How does a protein grip a surface that mixes arginines, aspartates and nonpolar side chains across helices and loops? Charged groups need partners to repay the water they lose, while nonpolar ones need a close fit. That is the problem facing a nanobody against this target, a LexA repressor DNA-binding domain-containing protein from Chloroflexota. All structures and binding outcomes here are computer predictions, not measurements.

Target sequence: MTTSMPRRMQPITRKVYIFVRDYIHDNRRSPTLREIGNACYISHTSVIRHLDKLEGMGWLEREPNMPRSMRLGDLAPDAD

Starting nanobody: QVQLVESGGGLVQPGGSLRLSCAASGFTFSGYQFNWYRQVPGQGLEWVTSISRSGKAGYADSVKGRFTVSRDNPKSTVSLQMNSLKPEDTGVYYCMALHVKNIDIEHWGQGTQVTVSS

Structure prediction before any mutation:
């Protein structure tokens, strides 16, 4: 079939999720936006956009305006 | 052979209901989170709902309170009950299975058309 298939989650959004998940596991604390941007080679604005997508889908949770407040959400693939 | 087959789409009037089904085969159903996406005309692919391995569900704001997702592990099926349908719910609905331990593994169905119109 040569017609376009539904596009999966953007690779960069997935990369952001994996970095956050692994960072929390390894460091027992949330990464900052700067750490995410550096690790994923994306701008501050792009980091925020991808985190918003992940939060909207329930993969991540965070407190507004609180650094290092990210945690895995109830719908994160590994939550169960 | 991995397969996801959506069914249950059709034409319905505003305020009506539809129940979509996603039948899965060729992989271990219980190892996957299931997701519904829709392709709305003139727009990109939109996440609608997800259901975890244990049955926890999440919903996009646009469908909360109207849509209910469920899964039946013994029957290897996922269902989406859509109530109080609106014209803006029109689109092609896709079932997607996401492997919970390797999130690079996704399986997509071919979609089922839902049309909400007078």
């Amino acid at each position: 079939m040569t017609t376009s298939m539904p596009r999966r989650m953007q690779p960069i959004t997935r990369k952001v999720y994996i970095f956050v998940r692994d960072y929390i596991h390894d460091n027992r604390r949330s990464p900052t936006l700067r750490e995410i941007g550096n690790a994923c080679y994306i701008s501050h604005t792009s980091v925020i956009r991808h985190l918003d997508k992940l939060e909207g889908m329930g993969w991540l949770e965070r407190e507004p305006n609180m650094p290092r407040s990210m945690r895995l959400g109830d719908l994160a693939p590994d939550a169960d | 052979q991995v397969q996801l087959v959506e069914s249950g789409g059709g034409l319905v009037q505003p305020g009506g209901s539809l129940r979509l089904s996603c039948a899965a085969s060729g992989f271990t159903f219980s190892g996957y989170q299931f997701n519904w996406y829709r392709q709305v005309p003139g727009q990109g692919l939109e996440w609608v709902t997800s259901i975890s391995r244990s049955g926890k569900a999440g919903y996009a704001d646009s469908v909360k309170g109207r849509f209910t997702v469920s899964r039946d592990n013994p029957k290897s099926t996922v269902s989406l009950q859509m109530n109080s349908l609106k014209p803006e719910d029109t689109g092609v609905y896709y079932c997607m299975a996401l492997h919970v331990k390797n999130i690079d593994i996704e399986h997509w169905g071919q979609g089922t058309q839902v049309t909400v119109s007078s």

Numbering is sequential along each chain, with no antibody scheme. At the start, the binder's CDR2 hydrogen-bonds to target D80, while its CDR3 meets target R8, R14, Y17, I18, W59 and P77. Each design makes substitutions in the parent, the best binder so far, and replaces it only by ranking higher.

## Design 1

What is the verdict on R53→P/K56→R? Detrimental, the prediction says. In the parent's CDR2, the R53 backbone hydrogen-bonds to target D80, and K56 grazes target D74 and L75. The variant has no reliable placement. Proline lacks an amide hydrogen and may distort the loop, but its effect cannot be separated from the arginine's.

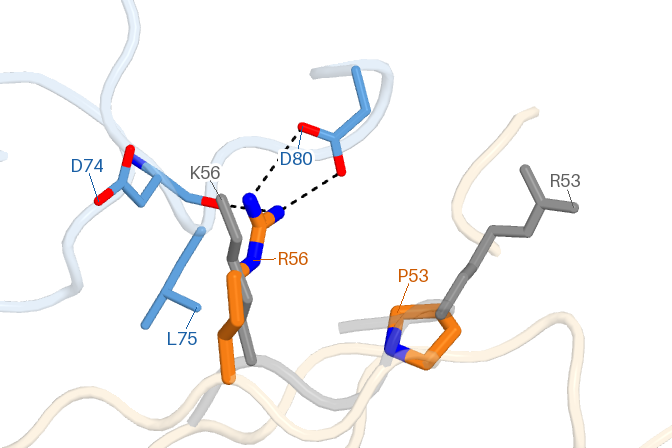
K56→R and R53→P near target D74, L75 and D80, with old side chains gray, new ones orange and target residues blue. Dashes in these pictures mark polar contacts in a single prediction; the text counts only contacts that most of the models share.

## Design 2

Does G58→V/I103→T make a better binder? No, it is predicted to be far worse. Binder G58, in CDR2, only brushes target L75, whereas I103, in CDR3, packs against target R14, Y17, I18 and P77. The new complex is too uncertain to read. Smaller, polar threonine may cover that patch poorly, or valine may strain a backbone suited to glycine.

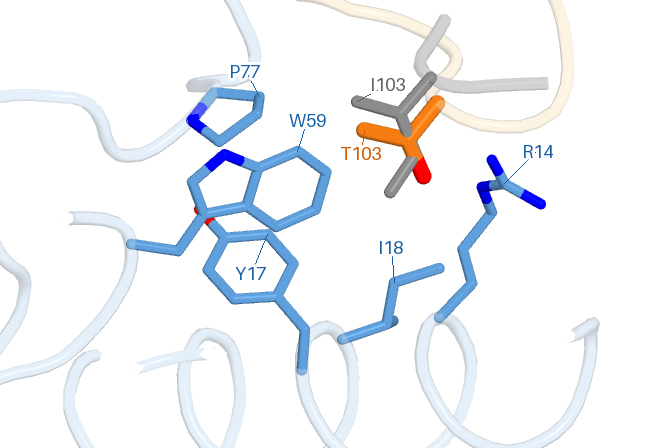
I103→T beside target R14, Y17, I18, W59 and P77.

## Design 3

Does Q33→Y/R53→N/S54→Y/V100→L strengthen, weaken or preserve binding? It weakens it greatly, by this estimate. In the parent, Q33 of CDR1 hydrogen-bonds to the target's L75 backbone, R53 and S54 bond to target D80, and V100 rests on target P77. No dependable arrangement emerges afterward. The bulky tyrosines could crowd this target loop, though no single substitution can be blamed.

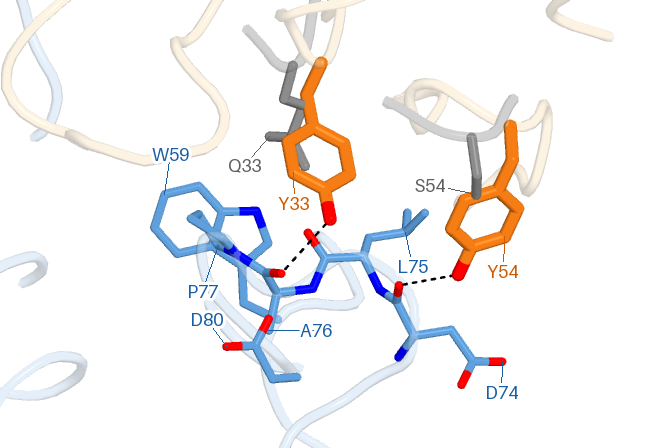
Q33→Y and S54→Y near target W59, L75, P77 and D80.

## Design 4

How does S52→R fare? It is predicted to be detrimental. The parent's CDR2 serine hydrogen-bonds to target D80, and with arginine the binder finds no convincing orientation. Although a positive charge might seem to suit aspartate, this position probably accommodates a short side chain more easily.

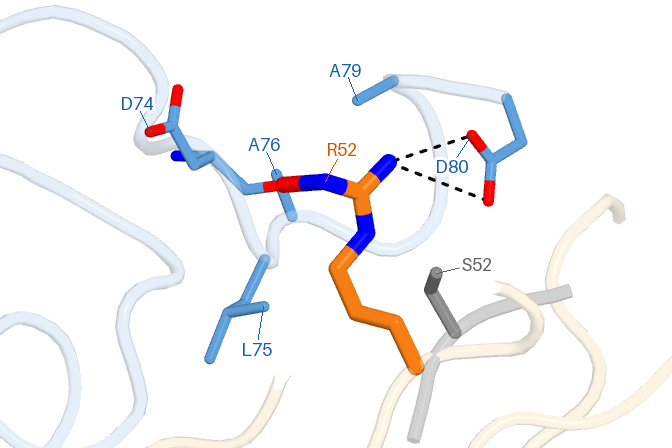
S52→R near target D74, L75, A79 and D80.

## Design 5

Is the binder better with Q33→M/S52→P/S54→G/L98→V? No, it is expected to be worse. The substitutions remove side chains that hydrogen-bond to the target's L75 backbone and D80, and shorten CDR3's L98, which packs on target W59 and P77. Poorer packing or a reshaped CDR2 could be responsible, but the modelled complex is too doubtful to tell.

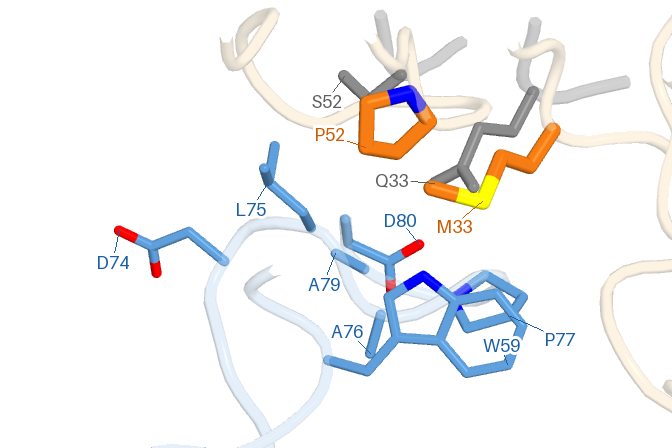
Q33→M and S52→P near target W59, L75, P77 and D80.

## Design 6

What is the best estimate for R53→I/G58→F? Predicted binding is roughly preserved. The binder shifts, and its F58 packs on target M57, G58, D74 and L75, where glycine offered little. Binder S52, I53 and S54 no longer bond to target D80, but Q33 and S52 pack on target L75, and V100 pairs backbones with target D78. Gains and losses seem to cancel, and the starting design remains the parent.

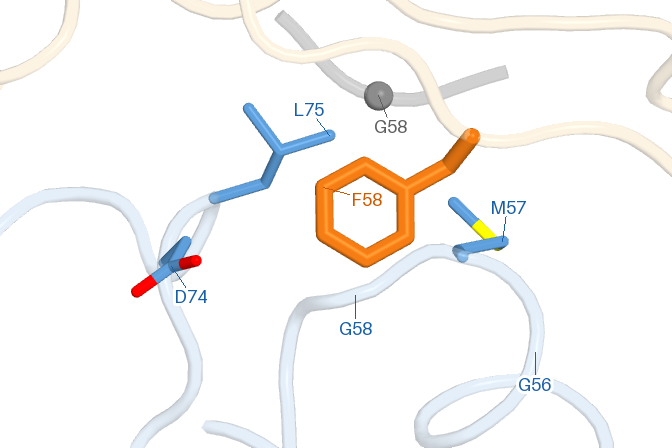
Binder G58→F beside target G56, M57, G58, D74 and L75.

## Design 7

What is the verdict on F34→M/A57→T? Beneficial, as computed, so this becomes the parent. Position 34, in CDR1, has no steady target contact with either residue, and position 57, in CDR2, only skims target L75 before and after. Elsewhere, binder S50 now packs on target L75, and the D104 backbone hydrogen-bonds to target R8. The loops may settle differently, but direct contacts do not explain the gain.

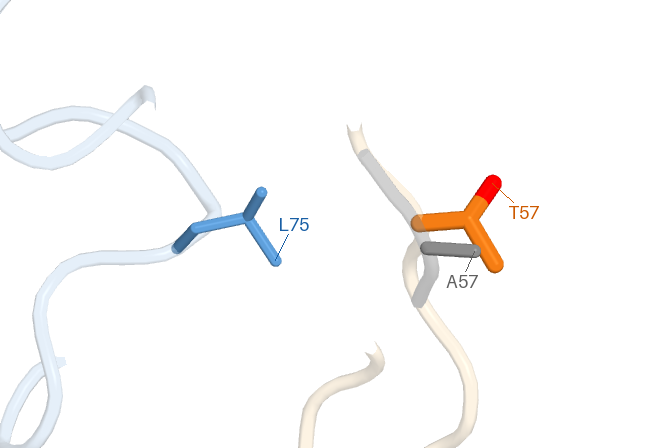
A57→T beside target L75.

## Design 8

Does Q33→M/S54→G/K101→R/D104→L make a better binder? No, it is predicted to be about the same. M33 trades a hydrogen bond for packing on target L75 and P77, and L104, in CDR3, packs on target R14 instead of forming a salt bridge. Binder positions 53 and 54 release target D80, S50 leaves target L75, and position 101 still has no steady contact. Nonpolar packing apparently offsets the lost polar bonds.

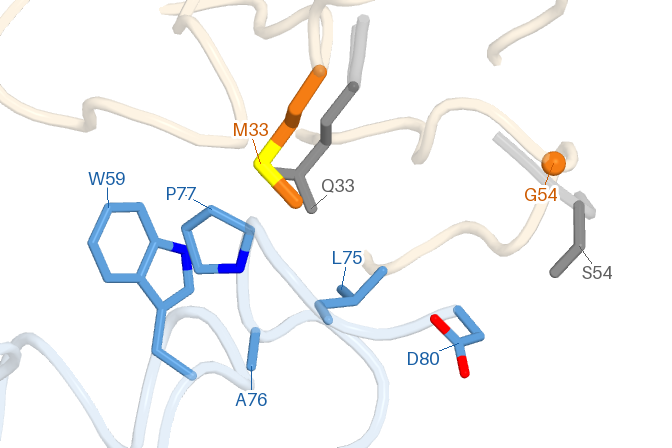
Q33→M and S54→G near target W59, L75, P77 and D80.

## Design 9

Does R53→H/T57→V strengthen, weaken or preserve binding? It weakens it, by this estimate. H53 leans on target D80 without the old backbone bond, while V57 stays marginal to target L75. Binder Q33 and the S54 backbone lose their hydrogen bonds, and V100 exchanges packing on target P77 for a backbone bond to target D78. These losses may simply go unrepaid.

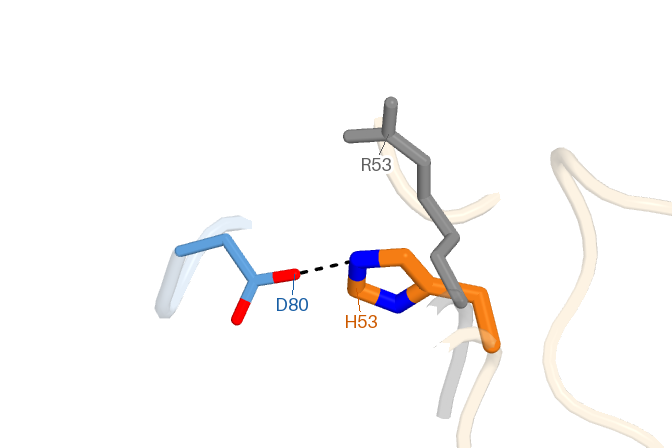
R53→H beside target D80.

## Design 10

How does S50→P/S52→R/S54→L/I103→S fare? The prediction is strongly detrimental, with no trustworthy placement. The parent's three CDR2 serines lie along target L75 and D80, and I103 covers the patch around target Y17 and I18. Disturbing both regions plausibly compounds the harm that S52→R causes alone.

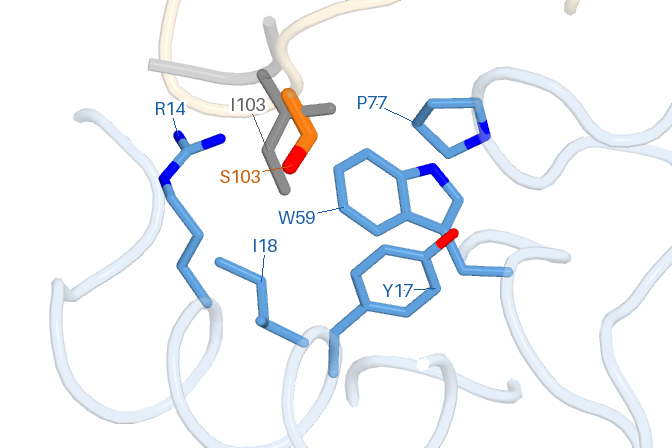
I103→S near target R14, Y17, I18, W59 and P77.

## Design 11

Is the binder better with S52→N/R53→D/K56→G/D104→S? No, it is expected to be much worse. In the parent, S52 and R53 lie by target D80, K56 packs on target D74, and D104 forms a salt bridge with target R14. The variant's position is unresolved. Its more negative CDR2 may repel the target's aspartates just as CDR3 gives up a charge pair.

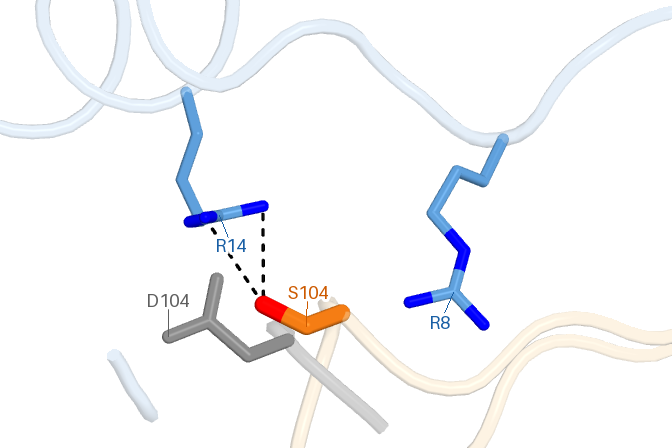
D104→S near target R8 and R14.

## Design 12

What is the best estimate for G58→Q/I105→T? Predicted binding weakens. Binder Q58 gains packing on target M57 and L75, while T105, in CDR3, loses isoleucine's slight contact with target R8. Binder V100 gains a backbone bond to target D78, but the S54 side chain lets go of target D80. Glutamine's polar amide may suit its nonpolar neighbors poorly, though the contacts leave the cause open.

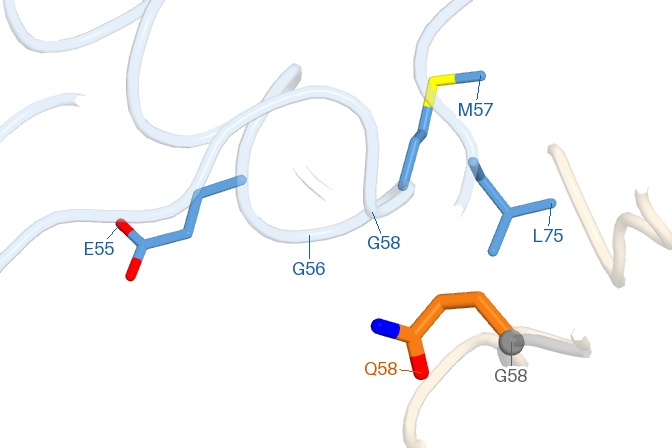
Binder G58→Q beside target G56, M57, G58 and L75.

## Design 13

What is the verdict on V100→P? Detrimental, according to the model. Valine packs on target P77, whereas proline only grazes P77 and D78. In CDR2, R53 gains a bond to the target's D80 backbone, while the S54 side chain loses its bond to D80. The rigid ring probably keeps CDR3 from fitting closely against this loop.

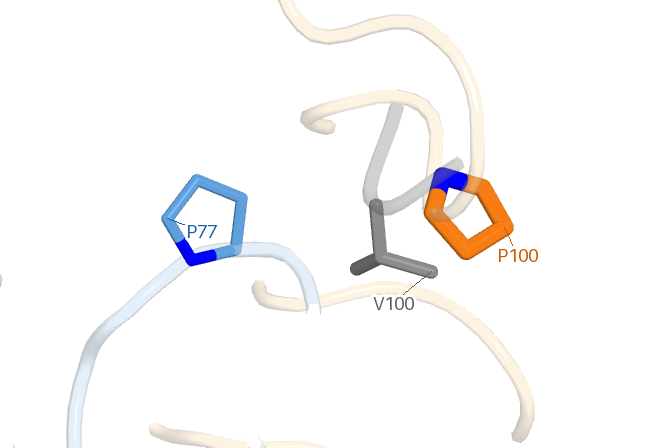
V100→P beside target P77.

## Design 14

Does T57→W/E106→D make a better binder? No, the prediction is about level. Even tryptophan at 57 hardly reaches target L75. In CDR3, the shorter D106 keeps salt bridges to target R8 and R14 but no longer packs on R8. Binder D104 loses its bonds to those arginines and S50 leaves target L75, while W108 gains packing on target M5 and R8, and R53 bonds to the target's D80 backbone. The exchanges appear to balance.

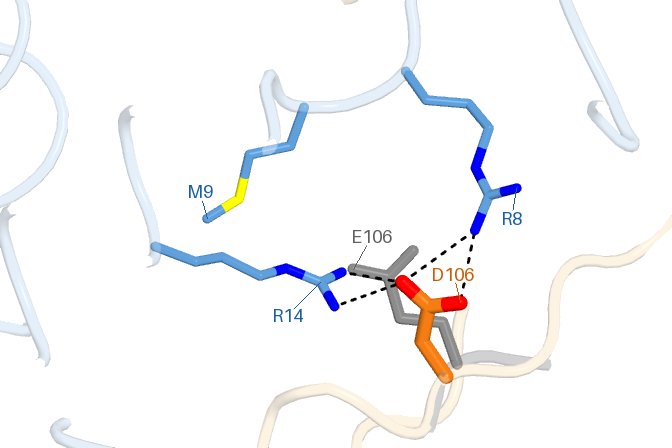
E106→D near target R8, M9 and R14.

## Design 15

Does D104→W strengthen, weaken or preserve binding? It strengthens it, by this estimate, giving a new parent. Aspartate's salt bridge to target R14 and backbone bond to target R8 give way to packing on target P11, R14, K15 and I18. The broad indole can cover nonpolar residues and the hydrocarbon stems of charged ones, which likely outweighs an exposed charge pair. Here the gain belongs to a single substitution.

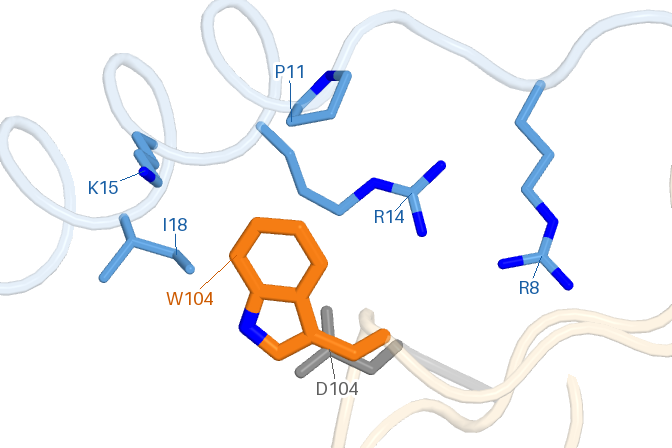
D104→W among target R8, P11, R14, K15 and I18.

## Design 16

How does S30→T/Q33→L/V100→T/I103→Q fare? It is predicted to be beneficial and replaces the parent. L33 swaps a bond to the target's L75 backbone for packing on target W59 and P77. T100 packs on P77 and hydrogen-bonds to target D78. Position 30, in CDR1, still has no steady contact, and Q103 gives up isoleucine's contacts.

As the binder shifts, its W104 moves from target P11 and K15 to M9, its K56 forms a salt bridge with target D74, and its Y94 replaces L45 against target R7. Tryptophan may make isoleucine at 103 dispensable, but no one of the four substitutions can claim the gain.

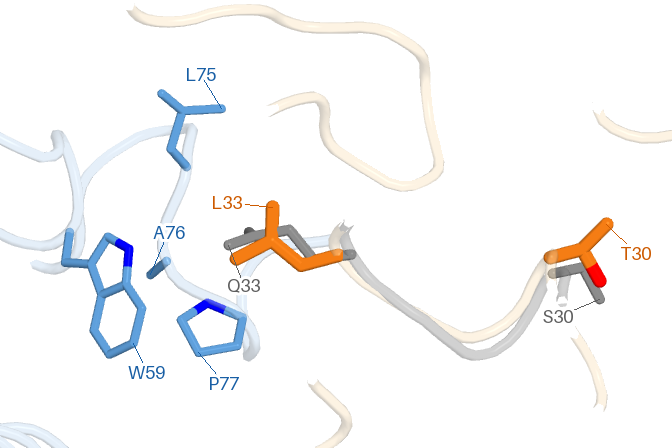
Q33→L and S30→T, with target W59, L75, A76 and P77.

## What the target wants

Design 16 is the best overall, with a confidently modelled interface and predicted binding far better than the start. It carries S30→T/Q33→L/F34→M/A57→T/V100→T/I103→Q/D104→W.

Final nanobody: QVQLVESGGGLVQPGGSLRLSCAASGFTFTGYLMNWYRQVPGQGLEWVTSISRSGKTGYADSVKGRFTVSRDNPKSTVSLQMNSLKPEDTGVYYCMALHTKNQWIEHWGQGTQVTVSS

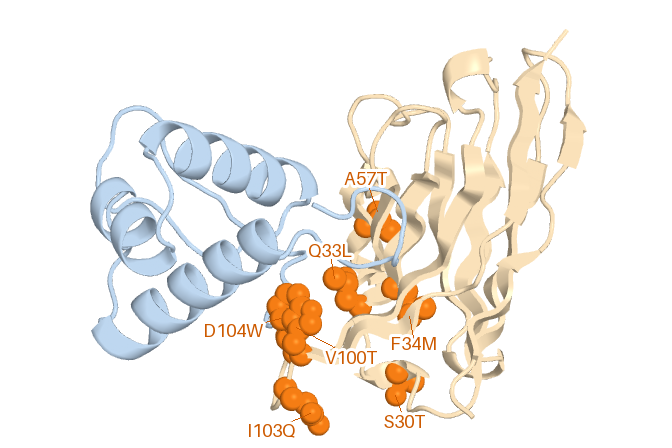
The final complex, with the target pale blue, the binder pale orange and side chains that differ from the start as orange spheres.

The predictions favor a nonpolar center: a large aromatic at binder 104 against target M9, R14, Y17, I18 and W59, and leucines at 33 and 98 against target W59 and P77. Threonine at binder 100 suits the boundary between target P77 and D78, offering both a methyl and a hydroxyl.

Around that center, the favored binder keeps S50 on target L75, positive K56 beside target D74, and R53 and E106 bonded to the target backbone at A79 and M9, respectively. Its framework contributes too, with W47 on target G56 and M57, W108 on target R7 and R8, and Y94 and G109 at R7.

The predictions argue against arginine at binder 52 and proline at 100. More tentatively, since the substitutions come in groups, they disfavor prolines or added negative charge in CDR2, and small polar residues at 103 when no aromatic at 104 covers that patch. Bonds to target D80 and the salt bridges to target R14 appear replaceable where good packing takes over.